# Tuning an antibody against a cupin protein, swap by swap

The starting design is an antibody Fv whose two chains, VH and VL, sit against the loops and C-terminal tail of a cupin type-2 domain-containing protein from Anaerolineae.

Target: MKESEVMIKTETVRVRIMSLEPRETADWHYHTEVTDDIFCLTGTIMVRMKEPDEAVELTPGKRCRIKPRRTHQLENPDEETATYLLIQGVGKYDFNVAGI

Starting design: VH: QVQLTESGPGLVAPSQSLSITCTVSGFKLTNSVSHWVRQPPGKGLEWLVVIDFYGDESYNSALKSRLSISKDNSKSQVFLKMNSLQTDDTAMYYCARFNGQAYWGQGTTLTVSS VL: DIELTQSPATLSVTPGDSVSLSCRASQSIENNLHWYQQKSHESPRLLIKYVSTSASGIPSRFSGSGSGTDFTLSINSVETEDFGMYFCQQNRDQPLTFGGGTKLEIK

Predicted structure:
Amino acid sequence: MKESEVMIKTETVRVRIMSLEPRETADWHYHTEVTDDIFCLTGTIMVRMKEPDEAVELTPGKRCRIKPRRTHQLENPDEETATYLLIQGVGKYDFNVAGI
Amino acid sequence: QVQLTESGPGLVAPSQSLSITCTVSGFKLTNSVSHWVRQPPGKGLEWLVVIDFYGDESYNSALKSRLSISKDNSKSQVFLKMNSLQTDDTAMYYCARFNGQAYWGQGTTLTVSS
Amino acid sequence: DIELTQSPATLSVTPGDSVSLSCRASQSIENNLHWYQQKSHESPRLLIKYVSTSASGIPSRFSGSGSGTDFTLSINSVETEDFGMYFCQQNRDQPLTFGGGTKLEIK
């Protein structure tokens, strides 16, 4: 996974463009304060969430919102690089590994 | 097969700096999350820091001013640096990956002594 | 930080006994509680994840229960290979925290 552009980074808000290589996954995690807003820009992003179990496929122009403390995983299911806009806020950023 | 191996200096004098390397195999660092955890002799485990797949770092606040983490994806290595070492920093230092399972290195001992 | 308090600190038993180890969290961690075994000179070994789910390869004599703030690891019919340290760990919030441990030793 690669951060290709940082648009905003403050103590409470992060806005950046991210890339997922073909078949790449971002391990299960959650944030305690920030809301994630994920907007697909190119390619396809699968967003999986728990409690309740949910899977959302994002194609360009689609978005998914993930509330604080909701465990989630991102995957590029395809053979081409996918890109997305990631908006995180408002709140203190943290990163909590889910599972073990 | 997933493997993590720590290497470090072993013995360091007080006030000096520590550098420990975790070498990984069986997974890519670019899409993974790496943790450092330490254990003083005969004591419990203390979580130190994580570097996430966004490249952001989150530190145990009690140690934040003395710690830094970084990685080199091309060498499959994660690095821990700790400054201003004191004798109570003596511990086994582990790198770990948690992903539905718990993968721990064998650990590397750091002794801080005059 | 979320504090995990384990009791007892030491548990002396004879092989064949059944025992329970306690872990209490300073605030609700829902089901985000995991148990590790650590034998002398070894890395921690995951036993139970998410309160009650056995990790791969863990004998059925180990089981977990609880929720919220009060959690229990049970060992039915302790075997000689089970002596060592047991830690609980939470991953609800950073920093990740571990309990102080319970030493299971032969009587």

All structures and binding effects here are computed predictions rather than laboratory measurements. Numbering runs sequentially along each chain, following no antibody scheme, and residues without a VH or VL label belong to the target.

VH F53 and VH Y54 lie on a patch that includes target M1 and F95, while VH D56 faces a cluster of positive charges. VH F98 meets the tail, and the third VL loop reaches target Y30 and R69. Each step modifies the best design so far, called the parent.

## Step 1: VH D to V at position 56, F to I at 98

In the parent, VH D56 forms salt bridges with target K9, R14 and R16 and touches Y93. VH F98 rests against V97 and I100. The predicted consequence of this pair is that binding worsens.

No reliable pose emerges. Losing an acid beside three basic residues is a plausible cost, though either swap could be responsible.

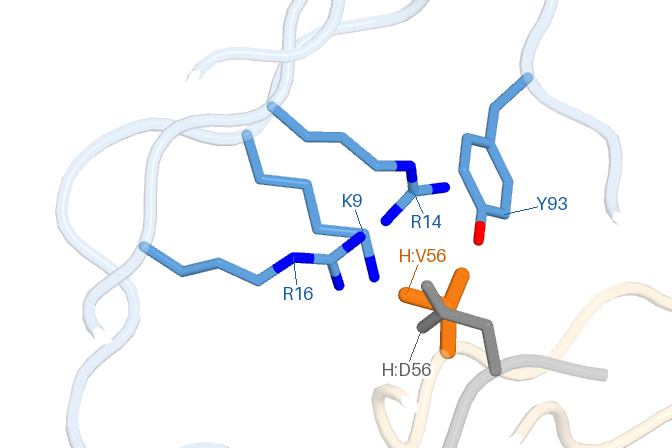
VH D to V at position 56, with the old side chain gray, the new one orange, and target K9, R14, R16 and Y93 blue. Only one of the repeated predictions is pictured each time, with dashes for its possible hydrogen bonds; the text counts only contacts that most of the models share.

## Step 2: VH S to N at position 58, Q to V at 101

VH S58 only grazes target D94 and F95, as VH Q101 does I100. The variant loses predicted affinity, so the parent stays. Its placement is uncertain, and such faint contacts do not explain the loss.

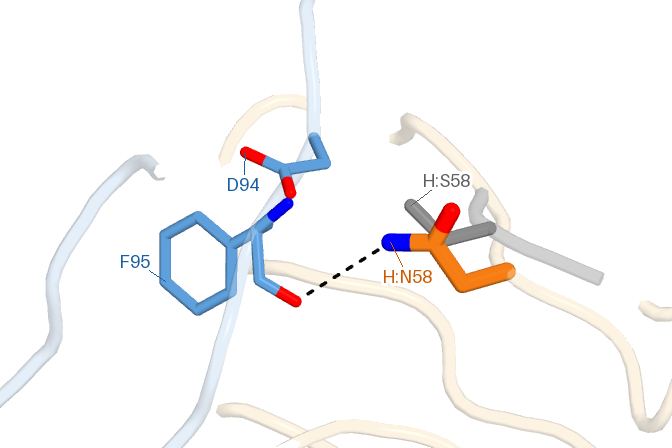
VH S to N at position 58, beside target D94 and F95.

## Step 3: VH D to V at position 52, D to L at 56

VH D52 hydrogen-bonds to target Y93 and leans on F95, while VH D56 pairs with the basic cluster. The computed verdict is detrimental.

There is no dependable pose to inspect. Both variants with a hydrophobic VH position 56 have fared worse, which hints that its charge matters, though neither isolates it.

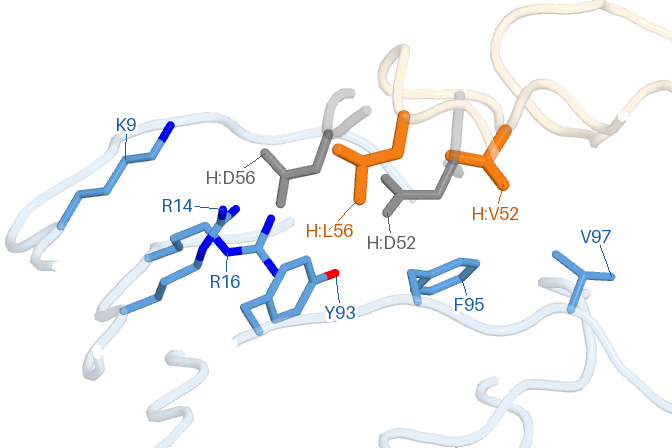
VH D to V at position 52 and D to L at 56, among target K9, R14, R16, Y93 and F95.

## Step 4: VH N to S at position 31, N to Q at 99; VL N to T at 91

VH N31 touches target E24, VH N99 touches D27, and VL N91 hydrogen-bonds to Y30 and the V97 backbone. With these swaps, predicted binding improves greatly, and all three carry forward.

VH S31 adds contact with A26 and a backbone bond to D27. VH Q99 bonds to the backbones of W28 and A98, probably thanks to its extra methylene. VL T91 keeps the Y30 bond and rests against V97. Some tail packing disappears elsewhere, but VL K49 and VL Y50 now bond to the I100 backbone. The richer network likely explains the shared gain.

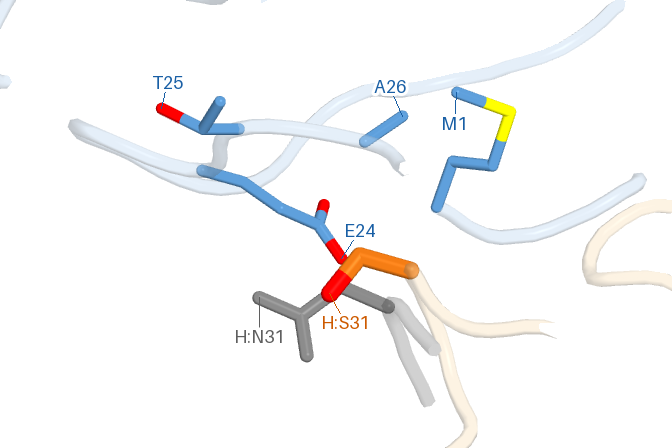
VH N to S at position 31, near target M1, E24, T25 and A26.

## Step 5: VH R to I at position 97; VL D to T at 93

In the new parent, VH R97 forms a salt bridge with target D27, and VL D93 forms one with R69. This variant loses a great deal of predicted affinity and is dropped.

Neither replacement holds a steady contact, and the first VH loop loses backbone bonds to M1 and D27. Removing both complementary charges is the likely cause.

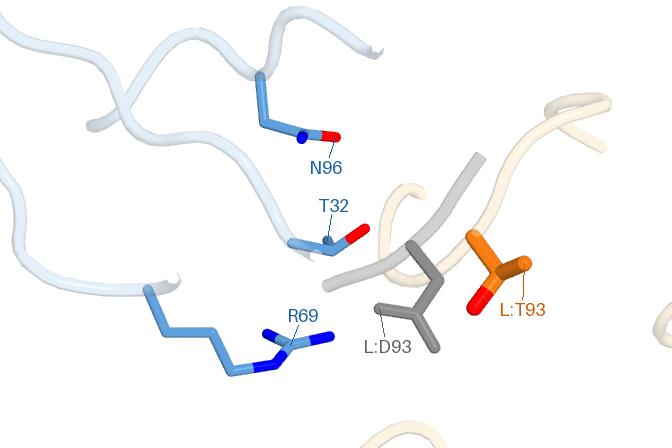
VL D to T at position 93, with target T32, R69 and N96.

## Step 6: VH T to S at position 30, Q to G at 101

VH T30 lies against target M1 and hydrogen-bonds to its backbone and to E24. VH Q101 skims I100. The predicted verdict is beneficial, making this the parent.

VH S30 keeps both bonds, and VH G101 remains peripheral. Nearby, VH S31 gains a bond to the T25 backbone and VH V33 meets D27. Smaller side chains may let the loops settle closer.

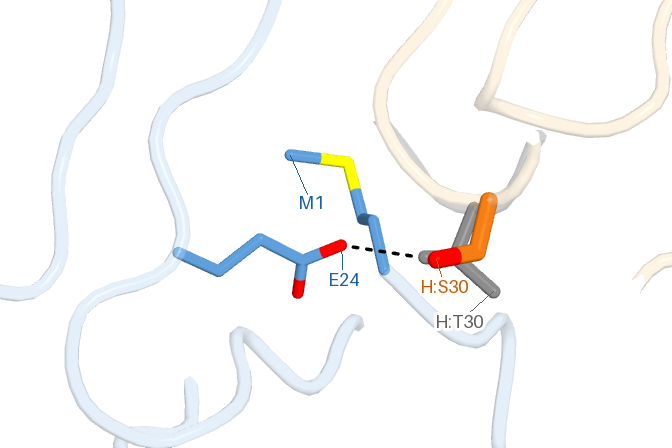
VH T to S at position 30, beside target M1 and E24.

## Step 7: VH F to M at position 53, A to L at 102; VL Y to W at 50

VH F53 nestles among target M1, A26, D27, H29 and F95. VH A102 brushes I100, and VL Y50 bonds to the G99 and I100 backbones. Modelled binding worsens sharply, and the parent stands.

VH M53 misses A26 and H29, VH L102 finds no lasting contact, and VL W50 touches A98 and G99 without tyrosine's bonds. The first VH loop loses bonds too. The original rings probably fit their sites better.

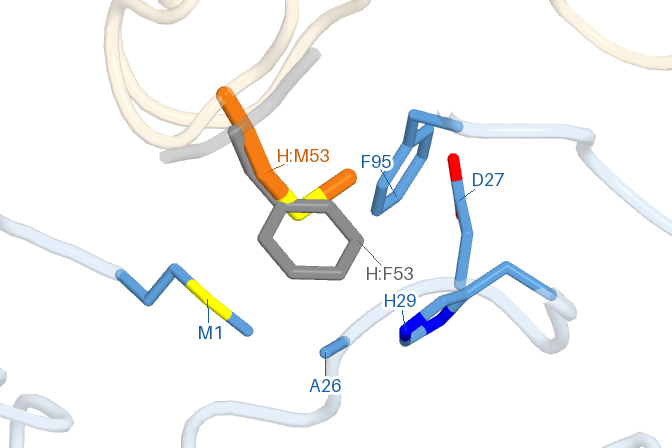
VH F to M at position 53, among target M1, A26, D27, H29 and F95.

## Step 8: VH H to L at position 35, Q to V at 99

VH H35 hardly reaches target V97, while VH Q99 spans D27, W28, A98 and G99. The variant loses much of its predicted affinity and is set aside.

VH L35 makes no stable contact, and VH V99 retains only D27. Valine's short side chain cannot hydrogen-bond, so the broken link between target loop and tail is the leading suspect.

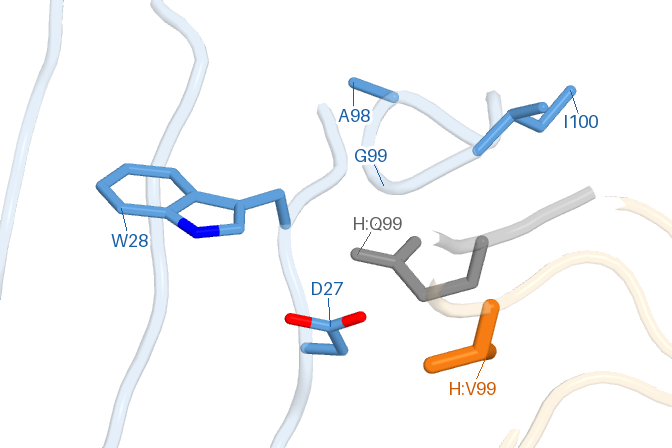
VH Q to V at position 99, with target D27, W28, A98, G99 and I100.

## Step 9: VH D to H at position 52; VL T to I at 91

VH D52 engages target Y93 and F95. VL T91 touches V97 and bonds through its backbone to Y30. The computed verdict is strongly detrimental, and neither swap is kept.

Both replacements are bulkier and might crowd the interface, but without a trustworthy pose that remains a guess.

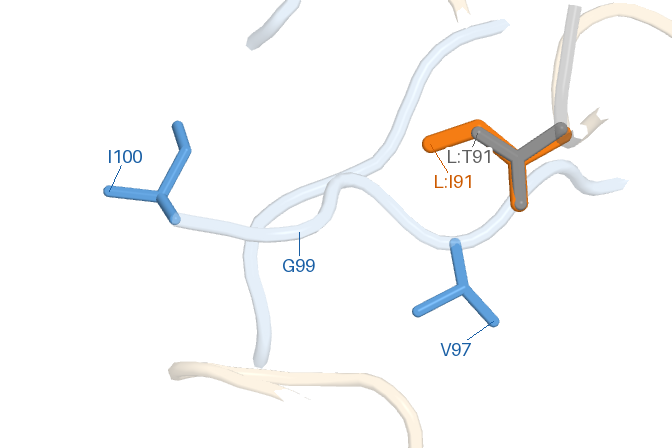
VL T to I at position 91, near target V97, G99 and I100.

## Step 10: VH D to N at position 52; VL Q to S at 94

VH D52 bonds to target Y93, and VL Q94 to the F95 backbone. Here predicted binding improves, and both swaps join the parent.

VH N52 preserves the aspartate's contacts. VL S94 keeps the F95 bond and adds backbone and side-chain bonds to N96, suggesting that a short polar residue fits well here. Meanwhile, VH D56 trades its K9 salt bridge for a Y93 hydrogen bond and sits near the like-charged E3.

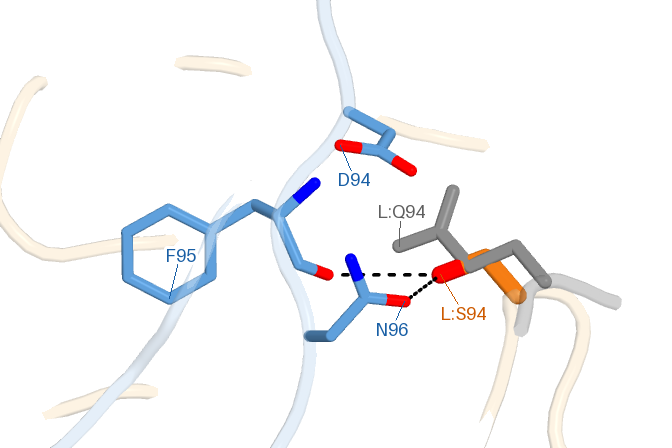
VL Q to S at position 94, beside target D94, F95 and N96.

## Step 11: VL Y to N at position 50, S to Q at 94

VL Y50 holds the backbone of target G99 and I100, while VL S94 bonds to F95 and N96. The variant suffers a large loss of predicted affinity and is discarded.

VL N50 scarcely reaches I100, and VL Q94 keeps only the F95 bond. Loosening the tail at two places probably accounts for the drop.

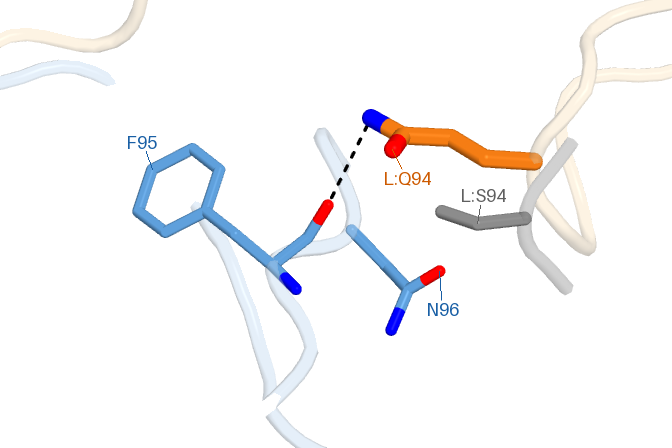
VL S to Q at position 94, with target F95 and N96.

## Step 12: VH G to D at position 100; VL R to F at 92

VH G100 makes a backbone bond to target G99. VL R92 makes one to Y30 and lies against R69, another positive residue. The predicted verdict is inconsequential, so the parent remains.

Both backbone bonds survive, which may explain the tolerance. VL F92 touches R69 without the repulsion, but VH Q99 loses its W28 bond, perhaps cancelling any benefit.

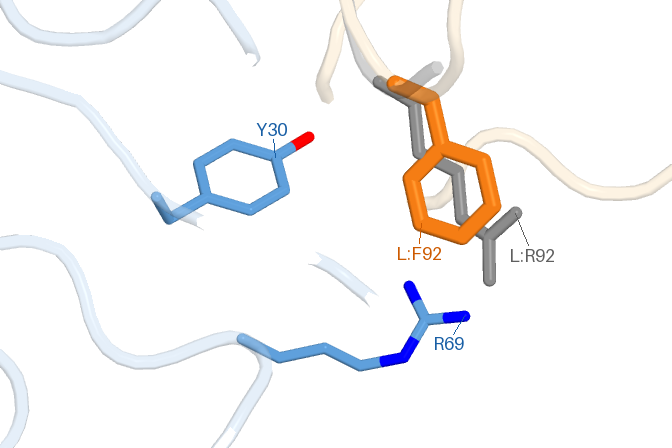
VL R to F at position 92, beside target Y30 and R69.

## Step 13: VH R to Y at position 97, G to N at 100

VH R97 pairs with target D27, and VH G100 bonds to G99. Modelled binding holds about level, and the parent is retained.

VH Y97 lies against D27 and hydrogen-bonds to it, while VH N100 keeps the backbone bond. A neutral donor can apparently stand in for the salt bridge, an option isoleucine lacks in step 5.

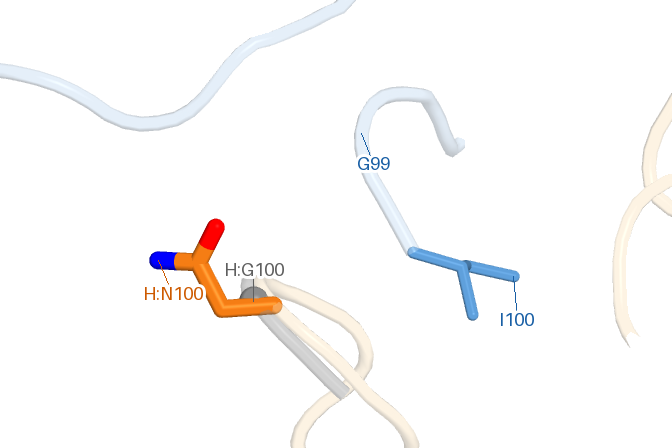
VH G to N at position 100, near target G99 and I100.

## Step 14: VH N to D at position 52, G to E at 101

VH N52 contacts target Y93 and F95, and VH G101 sits at the fringe of G99 and I100. This variant loses predicted affinity and goes no further.

VH D52 makes the same contacts, and VH E101 only brushes I100. VH D56 exchanges its Y93 bond for the K9 bridge, and VL S94 loses its F95 bond. Added negative charge may disturb this network, though the swaps cannot be separated.

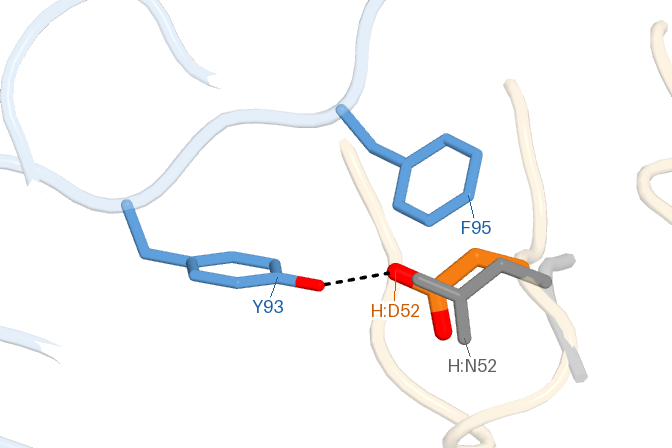
VH N to D at position 52, with target Y93 and F95.

## Step 15: VH S to M at position 32; VL D to E at 93

VH S32 lightly touches target D27, and VL D93 pairs with R69. The computed verdict is detrimental, leaving the parent in place.

The pose shifts. VL E93 meets Y30 in place of R69, VH M32 has no steady partner, and VH S31 loses its T25 and D27 bonds. Preserving a charge seemingly does not guarantee the geometry a salt bridge needs.

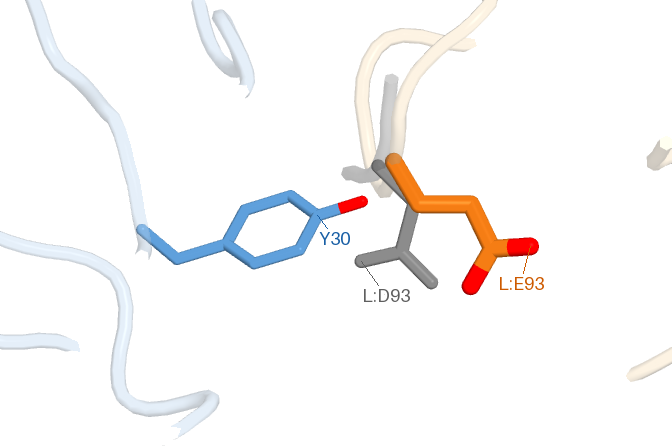
VL D to E at position 93 near target Y30, with the old binder laid onto the new pose.

## The final design and what the target wants

The best design comes from step 10 and is predicted to bind far better than the start, with a confidently modelled interface. It carries S30, S31, N52, Q99 and G101 in VH, and T91 and S94 in VL.

Final design: VH: QVQLTESGPGLVAPSQSLSITCTVSGFKLSSSVSHWVRQPPGKGLEWLVVINFYGDESYNSALKSRLSISKDNSKSQVFLKMNSLQTDDTAMYYCARFQGGAYWGQGTTLTVSS VL: DIELTQSPATLSVTPGDSVSLSCRASQSIENNLHWYQQKSHESPRLLIKYVSTSASGIPSRFSGSGSGTDFTLSINSVETEDFGMYFCQQTRDSPLTFGGGTKLEIK

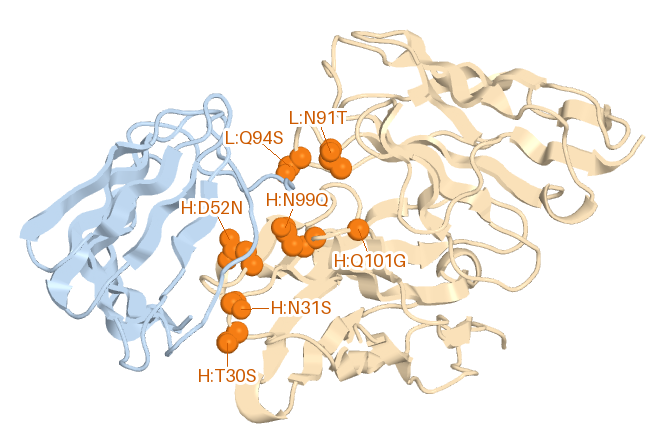
The final complex, with the target pale blue, the binder pale orange and side chains changed from the start as orange spheres.

Because the swaps come in groups, preferences at single positions are inferences. The predictions favor aromatic rings at VH 53 and 54 against the patch around target M1 and F95, with VH F98 and VL Y50 on the tail. They favor aspartate at VH 56 and VL 93, facing target arginines, and a hydrogen-bond donor at VH 97 for D27.

The target's exposed backbone appears to reward polar side chains of suitable length: glutamine at VH 99 and serine at VH 31 and VL 94. Compact residues suit VH 30, 52 and 101 and VL 91, while VH 100 and VL 92, which bond through their own backbones, tolerate variety.

The predictions argue against stripping the paired acids, replacing VL Y50, adding bulk at VH 52 or VL 91, and putting hydrophobic side chains where polar ones hold the target.